The target is a DUF7662 domain-containing protein from Bacillaceae.

Target sequence: MPKISVYLPLSHYLEQQVSAGKSLVKLSFNEIENLIKGELPPTARNNRNWWANSYNEKSRQCSAWLDYNWIKEDVKLKEEYVVFRYKT

Starting nanobody (VHH), numbered sequentially along the chain: QVQLQESGGGLVQAGGSLRLSCAASGTLRNILFRGWYRQAPGKEREFVATINRVDGTAYADSVKGRFTISRDNAKNTVYLQMNSLKPEDTAVYYCAVDKAVGDDSDEIIEYWGQGTQVTVSS

The predicted pose of the binder on its target:
């Protein structure tokens, strides 16, 4: 088995949403933690750059949405939610 | 910057086949291949086919079963195999990519090729 990302359950959730005809998804940080069955790191809760639509060597979490043609459209750290949009 | 070069268009009889290629060059960090779009004269540009990084594909209903999108990551090239072509497929075909700007930006820049003409005669 290839190594599995902690964030793969978020990817599967987003796949399910597009299959259900949804192209815009709002998720609270707590909902994401429930999906991944774990905690988001402090940087996800405190630094909007953690959610950037950008591959780099330091963070690969964006593969959870970018690899599936979703982009992060917005993140609200104080309100603790993120918005994803399906890109076609 | 990113450059996209489409090729493979041309004139073909109805029922025939063409294979389009879209090669990307330039600064390709943070590039997302979106796939193919088309625009017929007097109409709005429309989605044709997309492929994601895990090889998931989606197609417009009008081309499903006839067109196949694929990717060669080593060549930074996306292909559109078009079979059972109909006069209604006549259009300029464009490939497109998105590029995320910087490490901290929500901004996405779209890059489009110049297009390749596909003409299907009856």
């Amino acid at each position: 088995m290839p190594k599995i990302s902690v964030y793969l359950p978020l990817s599967h959730y987003l796949e399910q949403q597009v299959s259900a005809g949804k192209s815009l998804v709002k998720l609270s940080f707590n909902e994401i933690e429930n999906l991944i069955k774990g905690e988001l790191p402090p940087t996800a809760r405190n630094n909007r750059n953690w959610w950037a639509n950008s591959y780099n060597e330091k963070s690969r979490q964006c593969s959870a949405w970018l690899d599936y043609n979703w982009i992060k459209e917005d993140v609200k750290l104080k309100e603790e939610y993120v918005v994803f949009r399906y890109k076609t | 910057q990113v450059q996209l070069q489409e090729s493979g268009g041309g004139l073909v009889q109805a029922g025939g086949s063409l294979r389009l290629s879209c090669a990307a060059s330039g600064t390709l960090r943070n590039i997302l291949f979106r796939g193919w779009y088309r625009q017929a004269p007097g109409k709005e540009r429309e989605f044709v086919a997309t492929i994601n990084r895990v090889d998931g594909t989606a197609y417009a209903d009008s081309v499903k079963g006839r067109f196949t999108i694929s990717r060669d990551n080593a060549k930074n090239t996306v292909y559109l195999q078009m079979n059972s072509l109909k006069p209604e497929d006549t259009a300029v075909y464009y490939c497109a990519v998105d590029k995320a700007v910087g490490d901290d930006s929500d901004e996405i820049i779209e890059y489009w090729g110049q297009g390749t003409q596909v003409t299907v005669s009856s």

All structures and outcomes here are computed predictions, and none comes from an experiment.

## Variant 1: positions 53 and 105

R53G/S105T is predicted to destabilize the complex severely. In the starting design, which serves as the working design, R53 in CDR2 lies against target Y55 and D67, hydrogen-bonds to Y55, and holds D67 through both a salt bridge and a backbone hydrogen bond. S105 in CDR3 only grazes target N53. The variant cannot be placed reliably on the target. Losing the arginine side chain is the likelier cause, though the substitutions are not tested separately.

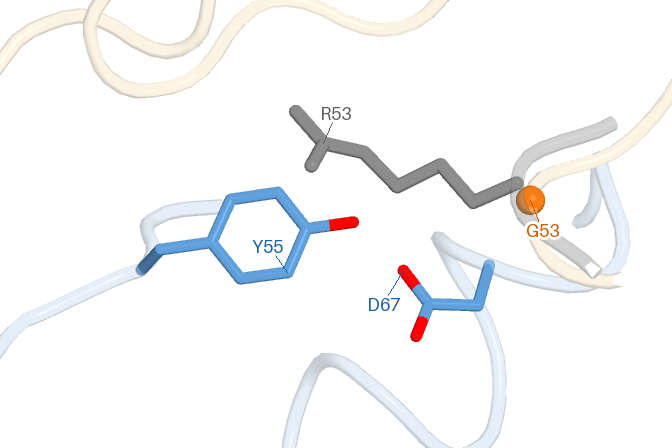
R53G near target Y55 and D67, with the old side chain in gray, the new one in orange and target residues in blue. Here and below, any dashes link polar atoms that lie close in one sampled model; the text goes by what most predictions agree on, which may be fewer bonds.

## Variant 2: positions 54 and 105

With V54Y/S105L, the modelled interaction gets much weaker. V54 in CDR2 rests against target Y68, while S105 contributes little contact. Both replacements are bulkier and might crowd the interface, but the variant's orientation is too uncertain to show a clash.

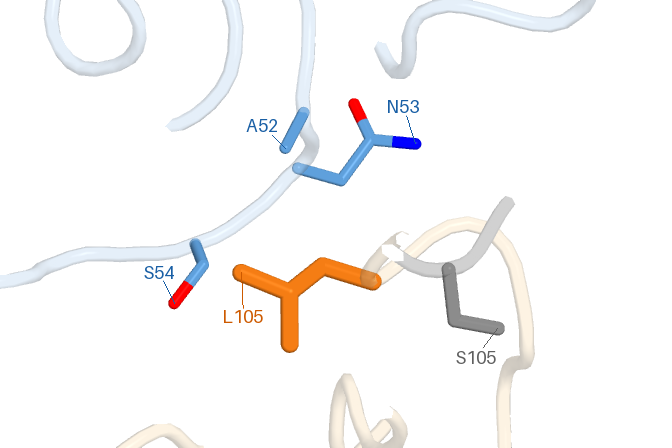
S105L beside target A52, N53 and S54.

## Variant 3: positions 30 and 106

N30R/D106G is far inferior by the score. N30 in CDR1 hydrogen-bonds to target S54 and the backbone of Y55, and D106 in CDR3 forms salt bridges with target R48 and K72. Arginine is much longer than asparagine, and glycine has no charge to offer the basic pair. No dependable binding mode emerges, and either substitution could be responsible.

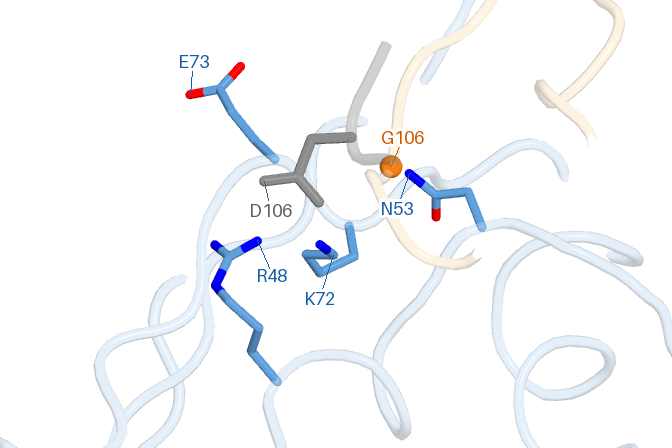
D106G near target R48, N53 and K72, with the variant overlaid on the working design's pose.

## Variant 4: positions 34 and 52

R34L/N52H is predicted to diminish binding sharply. R34 in CDR1 lies along target K87, and N52 in CDR2 nestles against target Y68 and N69. A histidine ring may fit poorly where the small amide sat, but with the complex unresolved, its effect cannot be separated from the leucine's.

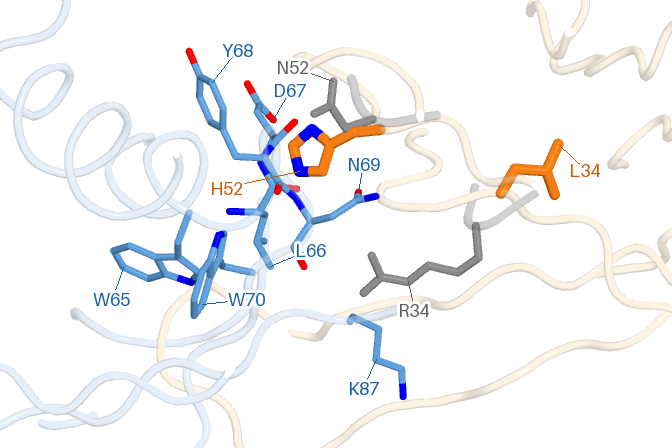
R34L/N52H overlaid on the working design's pose, near target residues including D67, Y68, N69 and K87.

## Variant 5: position 106

The modelled interaction gets weaker with D106N, and the nanobody's placement becomes uncertain. Asparagine keeps roughly the size and shape of aspartate but lacks its negative charge. This suggests that target R48 and K72 favor a charged partner over a merely polar one.

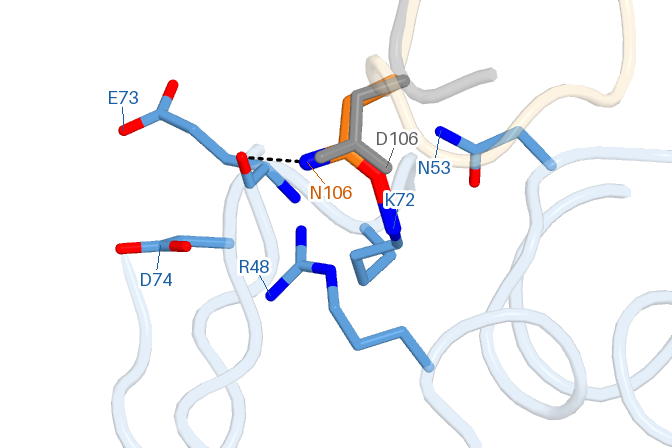
D106N near target R48, N53 and K72.

## Variant 6: positions 54 and 104

By the score, V54T/D104G is markedly inferior. Threonine puts a hydroxyl where V54 presents a nonpolar surface to target Y68. Glycine removes the side chain that D104 in CDR3 rests on target N49, and may loosen the loop. Either change could explain why no clear docking arrangement appears.

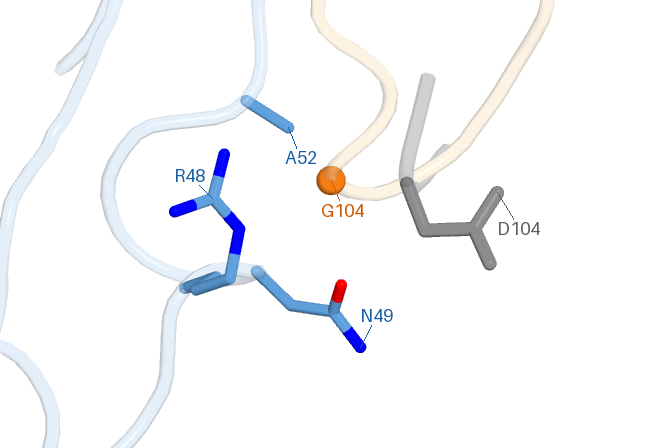
D104G near target R48, N49 and A52.

## Variant 7: position 108

I108S is predicted to destabilize the complex greatly. I108 in CDR3 meets target I71, pairing branched hydrocarbon side chains. Serine is too short and polar to reproduce that fit, and the variant has no trustworthy pose. As this substitution comes alone, it points to an important hydrophobic contact.

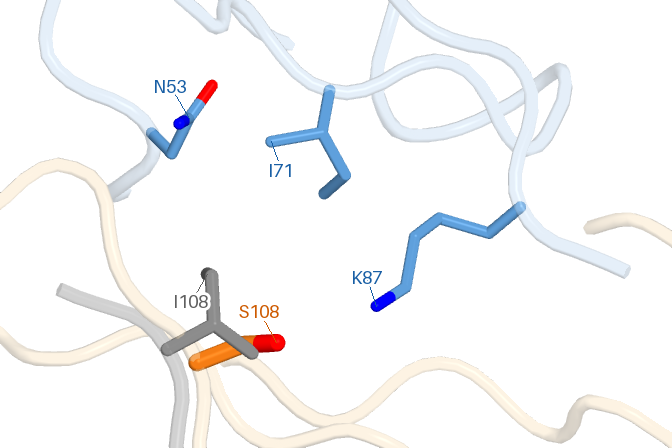
I108S near target N53, I71 and K87.

## Variant 8: positions 54 and 98

V54P/D98E makes the modelled interaction far weaker. Proline constrains the CDR2 backbone where valine touches target Y68. Glutamate keeps the charge of D98 in CDR3 but reaches farther, which could disturb its salt bridge with target K87. Both explanations remain tentative because the variant's position is poorly defined.

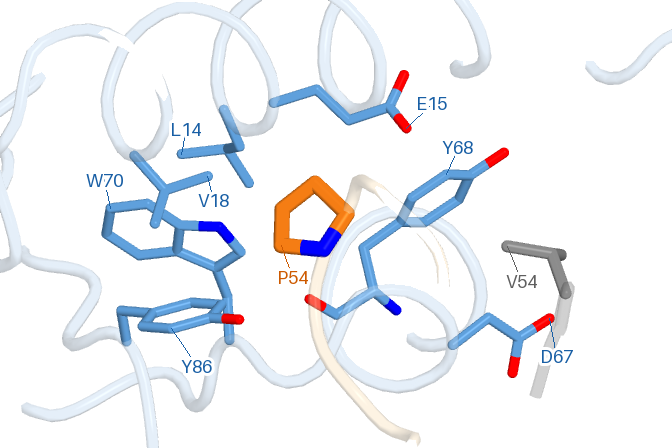
V54P overlaid on the working design's pose, near target residues including D67, Y68, W70 and Y86.

## Variant 9: positions 30 and 102

N30L/G102Q is predicted to diminish binding. Leucine cannot make the side-chain hydrogen bonds that N30 offers the target's S54–Y55 loop. Glutamine adds bulk in CDR3, where G102 just brushes target S54. Both changes face the same loop, and the uncertain model does not distinguish their effects.

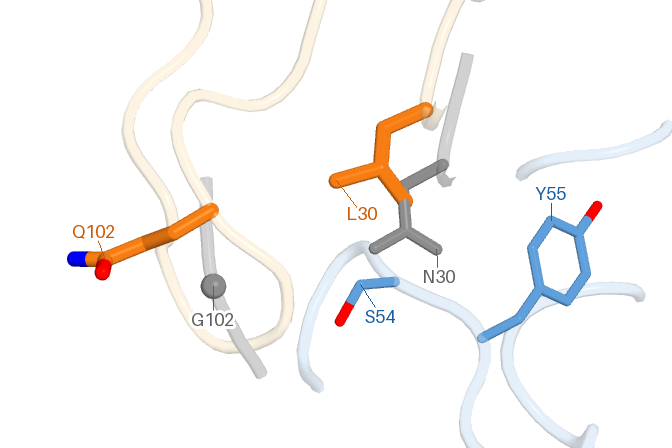
N30L/G102Q beside target S54 and Y55.

## Variant 10: positions 51 and 105

I51V/S105P is inferior by the score and yields no reliable complex. I51 in CDR2 makes only glancing contact with target N69, as S105 does with target N53, so lost contacts explain little. A smaller residue at 51 or a rigid proline at 105 might instead alter loop shape.

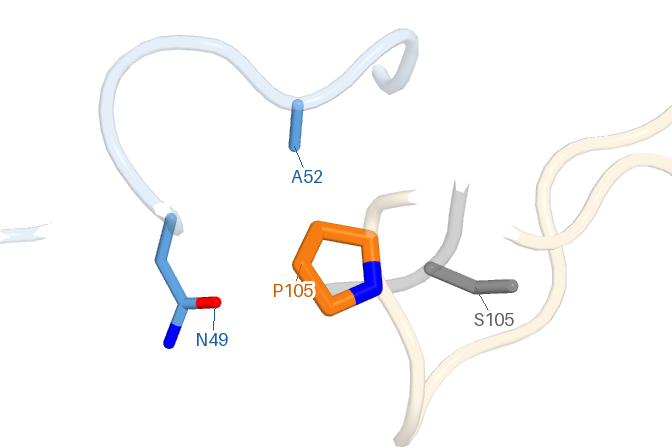
S105P near target N49 and A52.

## Variant 11: positions 29 and 32

Under R29N/L32Y, the modelled interaction weakens greatly. In CDR1, R29 hardly reaches target Y55, whereas L32 sits against both Y55 and L66. That nonpolar patch suits leucine and may not accommodate tyrosine's larger, hydroxyl-bearing ring. With paired substitutions and no settled pose, this remains an inference.

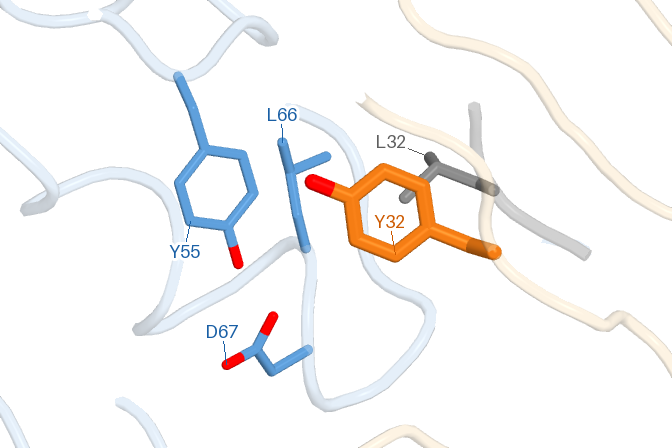
L32Y near target Y55, L66 and D67.

## Variant 12: position 52

N52G is predicted to diminish binding drastically, leaving the binding mode undefined. Glycine removes the side chain that fits against target Y68 and N69 and gives CDR2 more freedom. Asparagine probably supplies interface contact, loop support or both. Position 52 is evidently sensitive on its own, as the histidine variant could only hint.

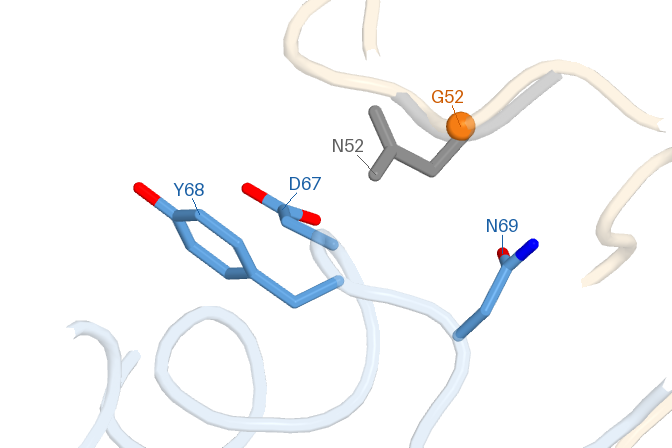
N52G near target D67, Y68 and N69, overlaid on the working design's pose.

## Variant 13: position 58

A58V is predicted to stabilize the complex. A58 in CDR2 has no consistent contact with the target, while valine reaches just far enough to brush target Y86. Framework residue F47 also comes to rest against target T88. The added nonpolar bulk may help seat this side of the nanobody. This variant becomes the working design.

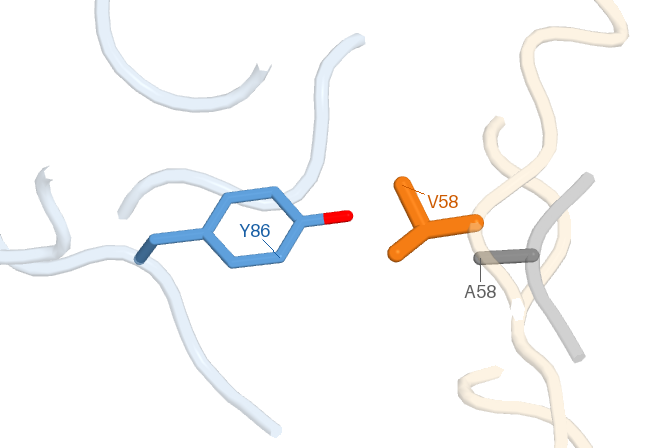
A58V beside target Y86.

## Variant 14: positions 52 and 54

N52V/V54A is far inferior by the score to the working design carrying A58V. There, N52 lies against target D67, Y68 and N69, and V54 against Y68. Valine removes the amide at 52, alanine shrinks the contact at 54, and no convincing pose remains. The result fits a preference for asparagine at 52, although V54A may contribute. A58V alone is kept.

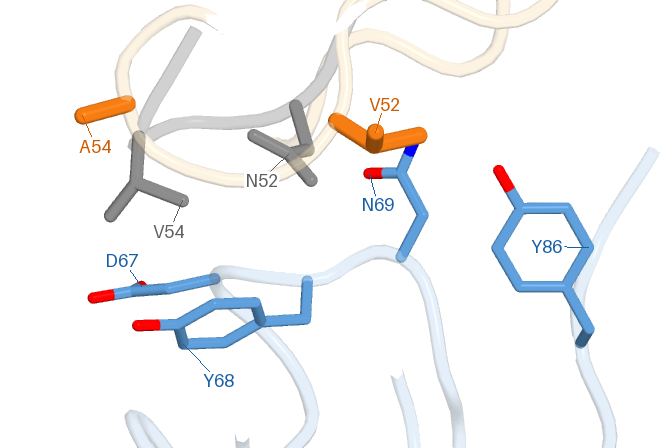
N52V/V54A near target D67, Y68, N69 and Y86, overlaid on the working design's pose.

## Variant 15: positions 29 and 34

With R29S/R34M, the modelled interaction gets stronger. Position 29 has no lasting target contact before or after. R34 only skims target K87 and T88 in the working design, and M34 makes no persistent contact.

The pose shifts, however, bringing F33 in CDR1 against target L66, N69 and I71. In exchange, N52 stops packing against target Y68 and N69, and R53 loses its backbone hydrogen bond to target D67. Removing positive charge near K87 may allow the aromatic ring to settle in, but neither substitution can be credited alone. Both join A58V in the working design.

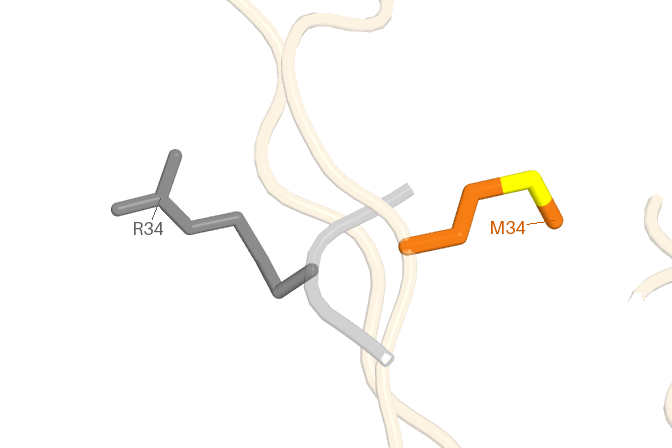
R34M, with the previous binder overlaid on the new pose and no target residue close enough to be drawn.

## Variant 16: position 110

E110K is predicted to boost binding. E110 in CDR3 forms a salt bridge with target K87, and lysine replaces it with a positive charge near that same residue. This would ordinarily be unfavorable, so the contacts do not explain the gain. The substitution is carried forward.

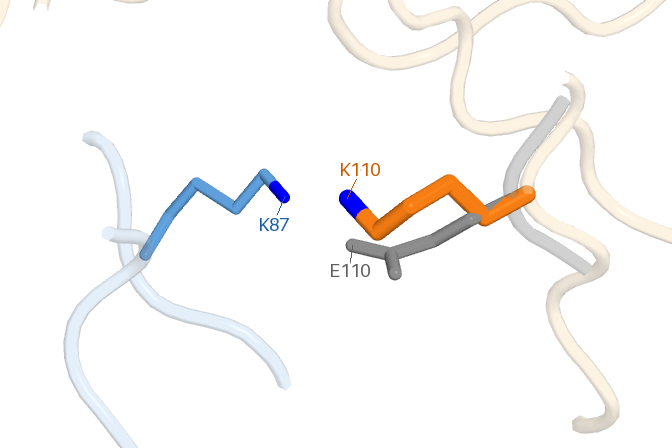
E110K beside target K87.

## The resulting design

The best design overall carries R29S/R34M/A58V/E110K. It is far superior to the starting nanobody by the score, and its interface is predicted with confidence.

Final sequence: QVQLQESGGGLVQAGGSLRLSCAASGTLSNILFMGWYRQAPGKEREFVATINRVDGTVYADSVKGRFTISRDNAKNTVYLQMNSLKPEDTAVYYCAVDKAVGDDSDEIIKYWGQGTQVTVSS

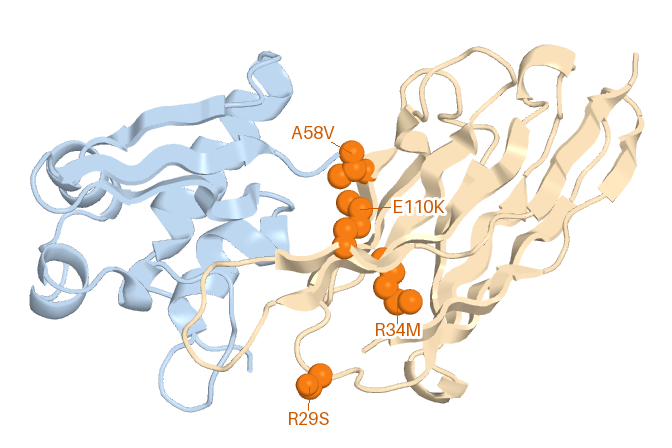
The whole final complex, with the target in pale blue, the nanobody in pale orange and side chains that differ from the start as orange spheres.

## What the predictions favor against this target

The predictions favor nonpolar side chains over target Y55, L66 and I71, supplied by binder L32, F33 and I108. Binder V58 adds contact with target N69 and Y86, while framework Y37 and F47 cover target T88.

The favored polar partners are an acidic residue at binder position 106, facing target R48 and K72, and asparagine at 52, which in the final model hydrogen-bonds to target N69 and the backbone of D67. Binder D98 keeps its salt bridge with target K87, yet lysine is preferred to glutamate at 110, so an apparent salt bridge is not always worth preserving. Serine at 29 and methionine at 34 are favored as a pair over the original arginines.

The clearest changes to avoid are neutralizing D106, removing the N52 side chain and making I108 small and polar. Keeping L32, R53 and V54 is also prudent, though their replacements lose ground only in combination with other substitutions.